# Varying a minibinder against a Providencia YbjN domain protein

The target was a YbjN domain-containing protein from Providencia.

Target sequence: MTSKIYTNENITISSLLDTYREASIDVFRASTDPDVTEMFAIKEFNVPVRVHLHANKEYITLVFIYETSTLINDEQKLRIINQINEECLLIRAYMNEDSAVLIQTDICLVGGIAESNIISTTNLFCMTISNIFNDERTGLLFA

Starting minibinder: MAMERLKEILEKAKKKAEEKGLEISPDEEYIIFLLEKLVDAGIEDEEIERLIELLENAEDEKYRKKAVYLAIRLYMKYVR

Here is the predicted structure of the unmutated complex.
């Protein structure tokens, strides 16, 4: 029941990795450089997600990126992206210059946040992406 | 044969990442993760040859980003 509290003052990339591993979330990090903005990959609900602990340690950002379908035009893509933003909690979706869609959520650490909130938000994010990918309407973006 | 070449690329990338004198980019870390999953799955797909071509040119950021996109697509098709 009791969960460790993270703040931007006490979090490190190592402690965040431990948080995920203790929750049985598969994580990968190749870099050992402590001075770099840290990113690693997680696997939950069979979607590859990157986790970014910002250099100022005020935010964690979760990112999924995927090249959009060539079977639909830009107007159709943007309508689906708008639907995703409209219907899904706690995410933002947008298309970049490569016609890849990015789906992101940010977790604020300022003021403190429970370790369990980070895990729950991560699980929701991964589940949301899986649902978007598998939905007959929004999945057209990825076909 | 194509999967053997992909495994060789993966092993080179892992060795580079383990060397302490060089910082690797976030895309390189992600590629290692994705390639490990693809190699473990042992997939047969004609696009593996395209992935290898992109990875062999991955010093160019454009090719590296395209390699990431293709690897994610293959992951979502075969691994998940």
């Amino acid at each position: 029941m009791t969960s460790k509290i993270y703040t931007n003052e006490n979090i490190t990339i190592s402690s965040l990795l431990d948080t995920y591993r203790e929750a049985s979330i598969d994580v990968f990090r190749a870099s050992t450089d402590p001075d770099v903005t840290e990113m690693f990959a997680i696997k939950e609900f069979n979607v590859p997600v990157r986790v970014h602990l910002h250099a100022n340690k005020e935010y964690i950002t979760l990112v999924f990126i995927y090249e959009t379908s060539t079977l639909i035009n830009d107007e159709q893509k943007l309508r689906i992206i708008n639907q995703i933003n409209e219907e899904c909690l706690l995410i933002r979706a947008y298309m970049n210059e490569d016609s890849a869609v990015l789906i992101q959520t940010d977790i604020c650490l300022v003021g403190g946040i429970a370790e369990s909130n980070i895990i729950s938000t991560t699980n929701l994010f991964c589940m949301t992406i899986s649902n978007i990918f598998n939905d007959e309407r929004t999945g057209l973006l990825f076909a | 044969m194509a999967m053997e070449r992909l495994k060789e690329i993966l092993e080179k990338a892992k060795k580079k990442a383990e060397e302490k004198g060089l910082e690797i980019s976030p895309d390189e870390e992600y590629i290692i993760f994705l390639l490990e999953k693809l190699v473990d799955a042992g997939i047969e797909d004609e696009e593996i040859e395209r992935l290898i071509e992109l990875l062999e040119n991955a010093e160019d950021e454009k090719y590296r980003k395209k390699a990431v996109y293709l690897a994610i697509r293959l992951y979502m098709k075969y691994v998940r």

Every structure and outcome here was computed, so statements about binding are predictions with no measured affinities behind them.

## The binder's C-terminal end and helix 2

The first variant changed Ile72 to Phe in the binder's helix 4 and Arg80 to Asp at its C-terminus. Predicted affinity fell sharply, and no reliable complex emerged. Ile72 had rested against target Tyr66, while Arg80 had lain along target Asn46 and Phe133 and hydrogen-bonded to Asn134. A ring might crowd the first site, and a short acid could hardly match arginine's reach at the second.

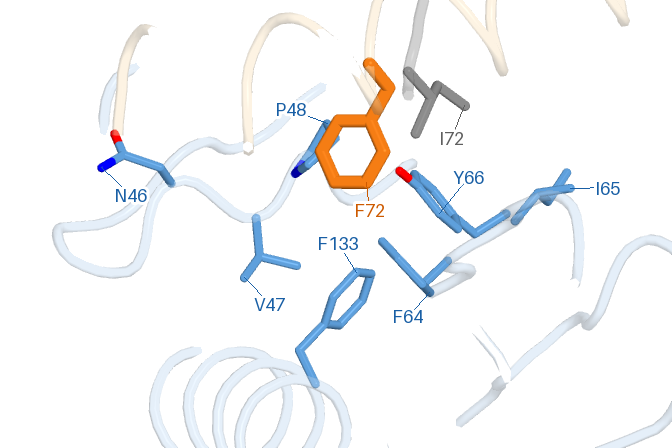
Ile72 to Phe near target Phe64, Ile65 and Tyr66, with the old side chain gray, the new one orange and target residues blue. The close-ups each come from a single predicted structure, whose polar contacts are dashed; some don't hold up in repeat predictions, and the text doesn't count them.

Tyr30 to Trp, in helix 2, together with Arg80 to Gln left the score essentially unchanged, so the starting design remained the template. Tyr30 had contacted target Ala41, Pro48 and Arg50 and hydrogen-bonded to the Pro48 backbone. Tryptophan gave up that bond and Ala41 but added target Phe40, Val49 and Ile65, while Gln80 only grazed target Asn46. Broader ring packing may have offset the lost terminal contacts.

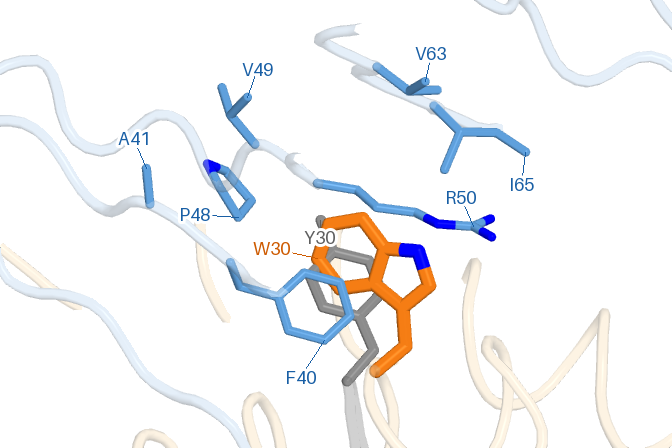
Tyr30 to Trp among target Phe40, Ala41, Pro48, Val49, Arg50 and Ile65.

With Arg73 to Tyr and Tyr75 to Ile, both in helix 4, the modelled interface deteriorated severely and the binder could not be placed with confidence. Arg73 had leaned on target Tyr66, and Tyr75 had covered target Val47 and Pro48. Aromatic faces sit well against proline rings, which isoleucine may not have reproduced, although the two mutations cannot be separated.

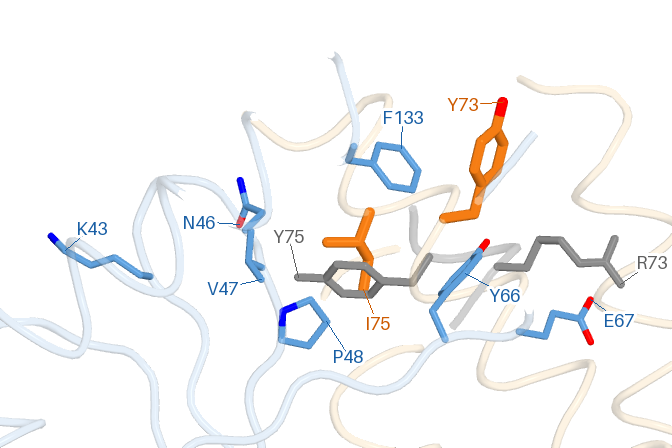
Tyr75 to Ile and Arg73 to Tyr beside target Val47, Pro48, Tyr66 and Glu67.

Glu29 to Trp, Tyr30 to Asp and Arg73 to Trp were together predicted to diminish binding greatly, leaving no dependable pose. Glu29 had touched target Ala30 and hydrogen-bonded to the backbone of target Ser31, a bond tryptophan could not accept. Aspartate also removed the ring that had lain across target Ala41 and Pro48, probably a poor exchange even with target Arg50 nearby.

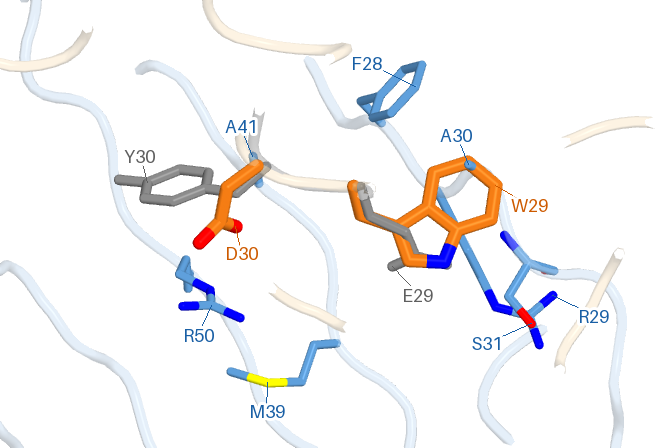
Glu29 to Trp and Tyr30 to Asp, laid onto the template's pose near target Ala30, Ser31, Ala41 and Arg50.

A variant carrying Phe33 to Leu and Tyr69 to His was far inferior by the score, and its placement was uncertain. In helix 2, Phe33 had nestled among target Phe28, Ala41, Lys43 and Pro48. In helix 4, Tyr69 had spanned target Ile65, Glu67, Asp98 and Ala100, with hydrogen bonds to Asn96 and Asp98. Both replacements were chemically related but smaller, which suggests that size and reach mattered at one or both sites.

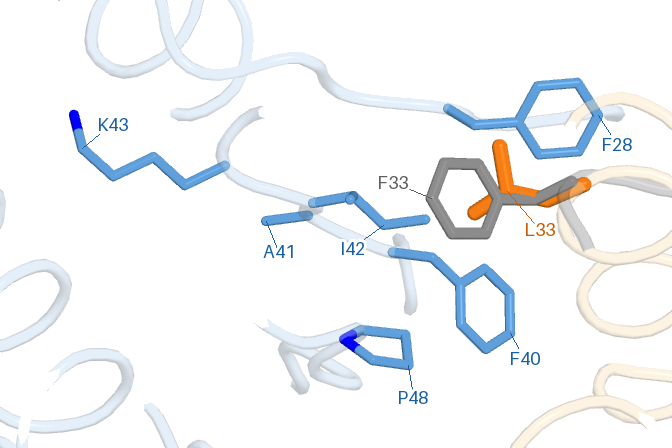
Phe33 to Leu amid target Phe28, Ala41, Lys43 and Pro48.

Next came Glu29 to Arg, Tyr30 to Lys and Glu36 to Tyr, all in helix 2. Predicted affinity decreased steeply, with no trustworthy model of the complex. Glu36 had only brushed target Phe28, so it had little contact to lose. Likelier causes were the loss of the Tyr30 ring and the arrival of positive charges near target Arg29 and Arg50.

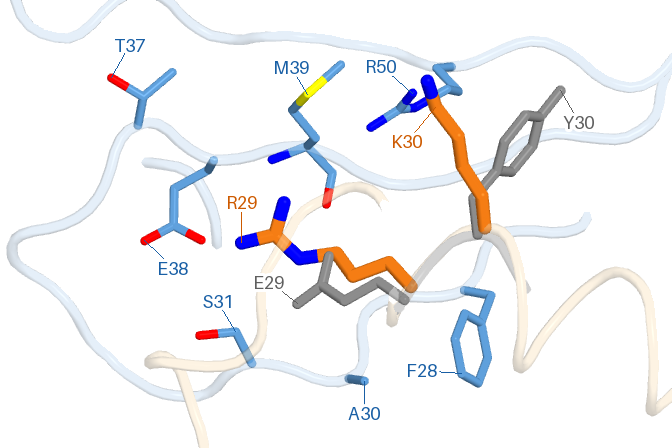
Glu29 to Arg and Tyr30 to Lys, superimposed on the template's pose near target Ala30, Ser31, Met39 and Arg50.

## Helix 4 and the loop before helix 2

The modelled interface deteriorated drastically with Glu23 to Gln, Tyr75 to Pro and Met76 to Glu, and no convincing pose was found. Glu23, in a loop, had made no lasting target contact. Met76, however, had occupied a hydrophobic patch formed by target Val47, Pro48, Phe64, Tyr66 and Phe133. Burying a carboxylate there would be costly, and the neighbouring proline would both remove a ring and tend to disrupt the helix.

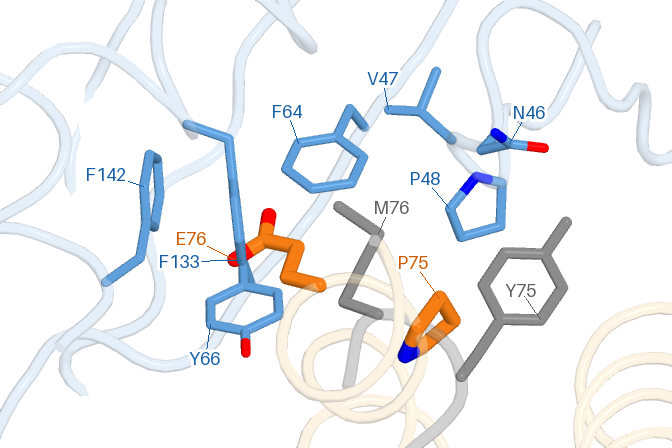
Met76 to Glu and Tyr75 to Pro, overlaid on the template's pose beside target Val47, Pro48, Phe64, Tyr66 and Phe133.

Leu22 to Pro, Ile72 to Ser and Tyr75 to Trp were together predicted to boost binding, and this variant became the template. Loop residue 22, previously without a stable contact, now touched target Val36. Ser72 traded packing against target Tyr66 for a hydrogen bond to the backbone of target Ile65. Trp75 kept target Pro48 and reached Lys43 in place of Val47.

Elsewhere, the binder's own Arg50 gained a salt bridge to target Glu67, though binder Glu47 also approached that acid, and binder Pro26 and Tyr69 each lost a hydrogen bond. A small hydroxyl beside exposed backbone and a broad ring over proline both made chemical sense, but no single mutation could be credited.

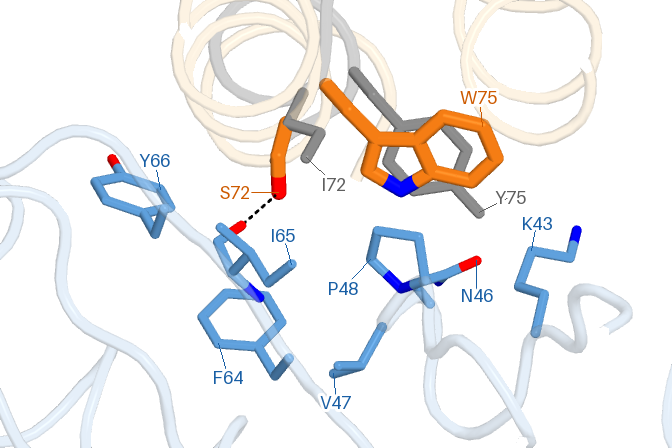
Tyr75 to Trp and Ile72 to Ser against target Lys43, Pro48, Ile65 and Tyr66.

On this template, Ile32 to Ala, Leu70 to Thr and Arg80 to Gln caused a large decrease in predicted affinity, and the binder had no well-defined position. Ile32 had contacted target Phe28, Leu70 had skimmed target Glu67, and Arg80 had hydrogen-bonded to target Ser130 and Asn134. Gln80 had been tolerated earlier alongside Trp30, so the smaller side chains at 32 and 70, or the changed context, may have contributed.

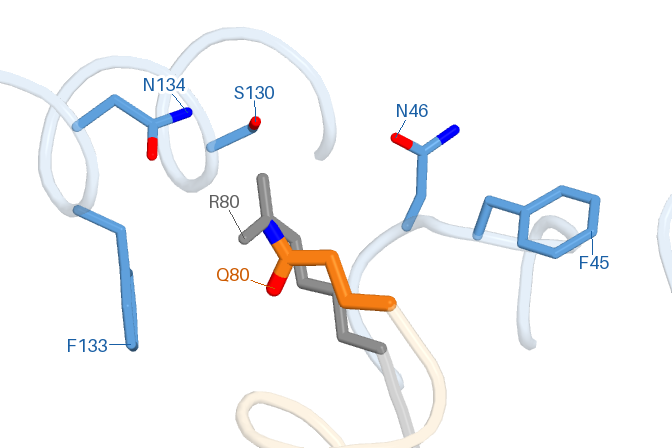
Arg80 to Gln near target Asn46, Ser130, Phe133 and Asn134.

Pro26 to Val with Arg73 to Ser proved markedly inferior by the score. At the start of helix 2, valine retained proline's contact with target Met39 and added target Arg50. Serine still touched target Tyr66 and bonded to the Glu67 backbone, but it lost arginine's packing on Glu67 and its hydrogen bonds to the backbone of target Phe142 and Ala143. That lost reach is a plausible cause, though proline may also have helped define the start of the helix.

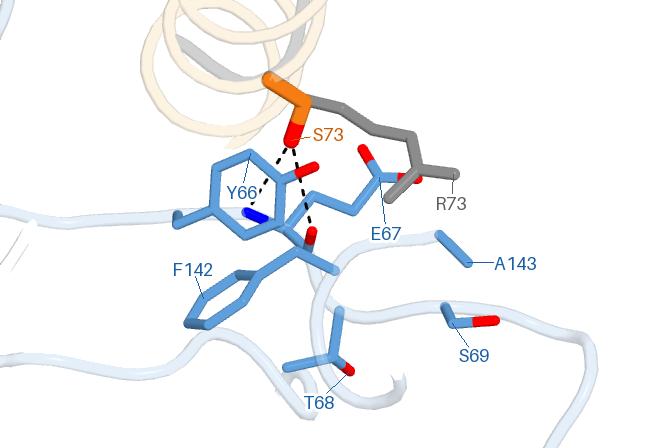
Arg73 to Ser beside target Tyr66, Glu67, Phe142 and Ala143.

Changing Trp75 to Met and Met76 to Gln was predicted to diminish binding severely, with no credible docked arrangement. Trp75 had covered target Lys43 and Pro48, and Met76 had sat against target Val47, Phe64, Tyr66 and Phe133. Glutamine is about as long as methionine, but its amide needs hydrogen-bond partners that such a greasy patch is unlikely to supply. Losing the adjacent ring may have compounded the problem.

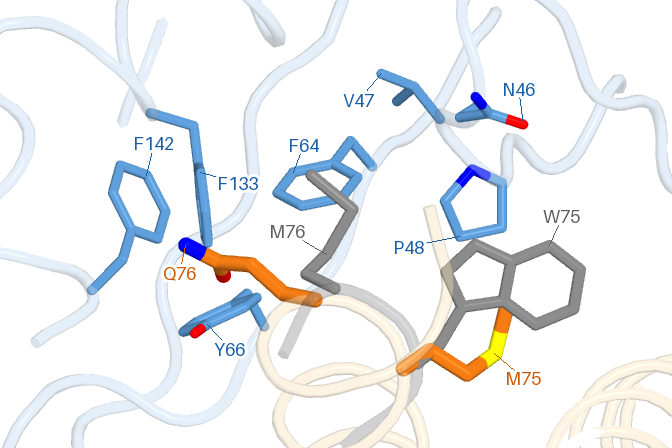
Met76 to Gln and Trp75 to Met, placed on the template's pose near target Val47, Pro48, Phe64, Tyr66 and Phe133.

## Helix 2 and the surface around target Lys43 and Arg50

Predicted affinity increased with Ile24 to Leu and Lys37 to Asp, and both were carried into the new template. Lys37 had put a positive charge close to target Lys43, whereas Asp37 formed a salt bridge with it. Binder Phe33 gained contact with that lysine too, and binder Pro22 shifted from target Val36 to Asp33. Leu24, in the loop, made no persistent contact where isoleucine had grazed target Thr37. Turning repulsion into attraction is the natural explanation, although it was not tested alone.

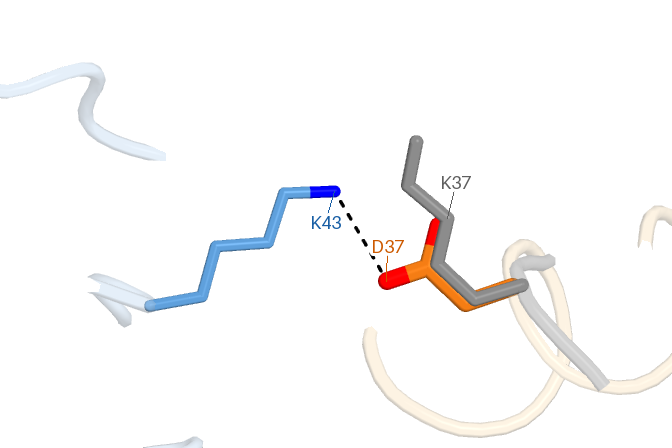
Lys37 to Asp next to target Lys43.

When Phe33 to Arg was paired with Lys66 to Ile, the modelled interface deteriorated greatly. Arg33 kept target Phe28 and found Ile42, but let go of Ala41, Lys43 and Pro48. Binder Glu29 also lost its salt bridge to target Arg29. In helix 4, Lys66 had made only glancing contact with target Asp98, and isoleucine made none that lasted. The likelier problem was a cation in a largely nonpolar site bordered by target Lys43.

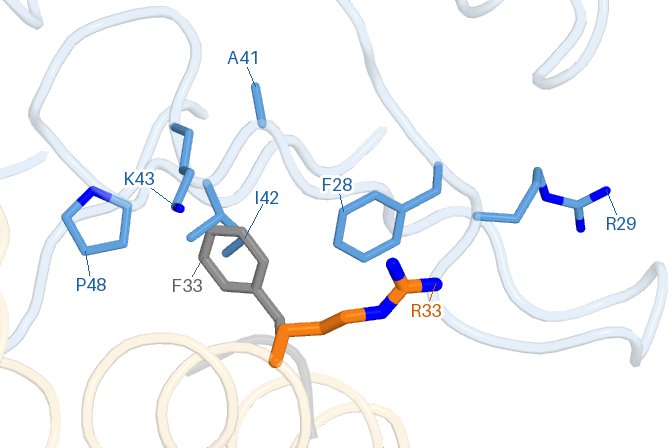
Phe33 to Arg among target Phe28, Ala41, Ile42, Lys43 and Pro48.

The combination of Asp27 to Glu, Tyr30 to Trp and Glu36 to Asp was inferior by the score. Despite keeping the charge, Glu27 did not maintain aspartate's salt bridge to target Arg50. Trp30 packed well across target Ala41, Pro48, Val49 and Arg50 but lacked tyrosine's hydrogen bonds to the Pro48 and Val49 backbone. Residue 36 lost a faint contact with target Arg29. Since Trp30 had appeared earlier without a net penalty, the broken salt bridge may account for part of the decline.

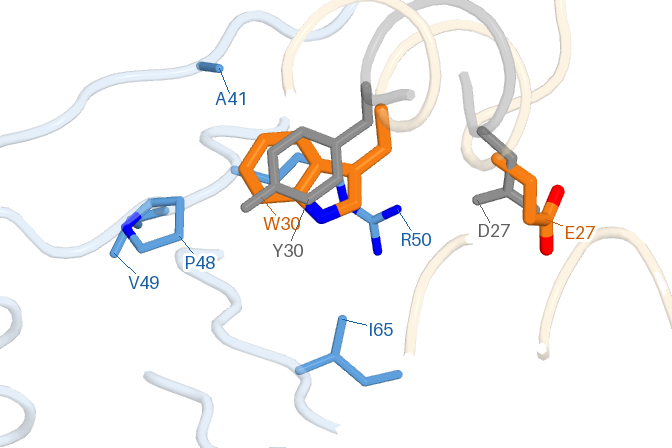
Tyr30 to Trp and Asp27 to Glu near target Ala41, Pro48, Val49 and Arg50.

Pro22 to Glu, Pro26 to Glu and Trp75 to Tyr lowered the predicted affinity. Glu22 lost proline's contact with target Asp33, perhaps through charge repulsion. Glu26 kept target Met39 and added a backbone hydrogen bond to target Arg50. Tyr75 still covered target Lys43 and Pro48, even hydrogen-bonding to the lysine, but no longer reached Asn46. The new bonds apparently did not repay the lost packing, and removing two prolines may have loosened the binder.

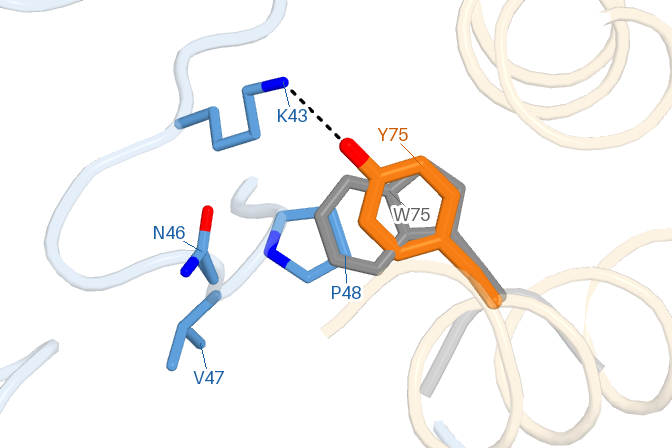
Trp75 to Tyr beside target Lys43, Asn46, Val47 and Pro48.

## The binder's C-terminal end and the target's strand edges

Reverting Ser72 to Ile while changing Arg80 to Tyr was predicted to diminish binding substantially. Isoleucine packed against target Ile65 and Tyr66 but could not supply serine's hydrogen bond. Arg80 had bonded to the backbone of target Phe45 and Asn46 and to Ser130 and Asn134, while lying against Phe133. Tyr80 managed only a backbone hydrogen bond to Asn46. Polar contacts were thus lost at both sites, and either loss could have mattered.

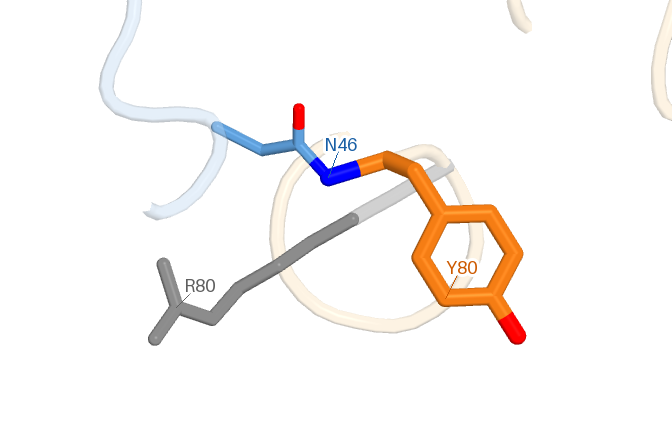
Arg80 to Tyr near target Asn46, with the earlier binder laid onto the variant's pose.

Tyr30 to His, Met76 to Gln and Arg80 to Glu gave a variant far inferior by the score, whose binding mode could not be established. Histidine offered less ring surface to target Ala41 and Val49, glutamine again brought an amide to the patch around target Phe64 and Phe133, and glutamate could not donate arginine's hydrogen bonds. Any of these might have been responsible.

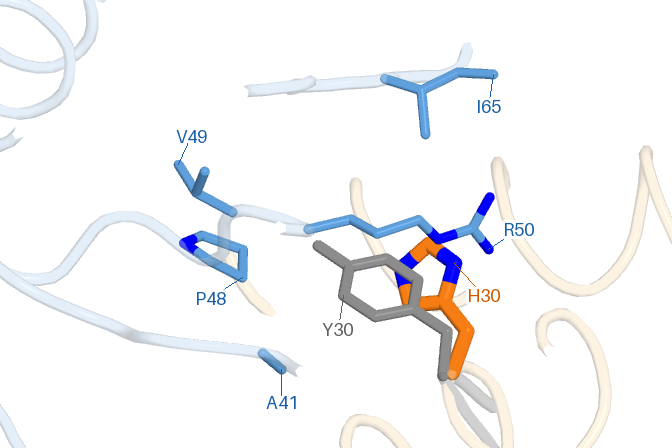
Tyr30 to His, set onto the template's pose near target Ala41, Pro48, Val49 and Arg50.

## The complex as a whole

The best design was the template carrying Leu22 to Pro, Ile24 to Leu, Lys37 to Asp, Ile72 to Ser and Tyr75 to Trp. It was far superior to the start by the score, and its interface was modelled with confidence.

Final sequence: MAMERLKEILEKAKKKAEEKGPELSPDEEYIIFLLEDLVDAGIEDEEIERLIELLENAEDEKYRKKAVYLASRLWMKYVR

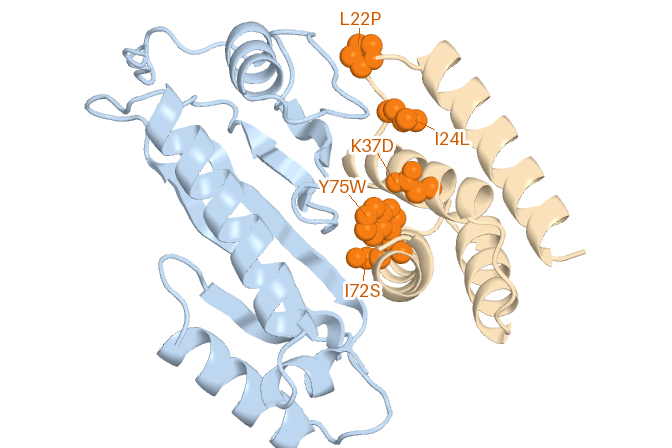
The whole final complex, with the target pale blue, the binder pale orange and side chains that differ from the start shown as orange spheres.

Because mutations always came in groups, the preferences at individual positions are inferences. The predictions favored a hydrophobic centre around target Pro48. Binder Met76 filled the patch of target Val47, Phe64, Tyr66 and Phe133, Phe33 lay between target Phe28, Ala41 and Pro48, and a large ring at 75, preferably tryptophan, covered target Pro48 and Lys43. Position 30 called for a large aromatic, with tyrosine also able to bond to the target's backbone.

Around that centre, the models favored polar groups of the right length. Aspartates at 27 and 37 paired with target Arg50 and Lys43, and Glu29 paired with target Arg29. Ser72 bonded to the backbone of target Ile65, and Tyr69 reached target Asn96. Arg73 extended to the target's C-terminus and Arg80 to target Ser130 and Asn134, though glutamine at 80 was tolerated once. Prolines at 22 and 26 added contacts at the rim.

The predictions argued against polar or charged side chains at 76, small or charged replacements for the rings at 30, 33, 69 and 75, positive charge facing target Lys43, and replacing a side chain that already reached its polar partner with one of a different length.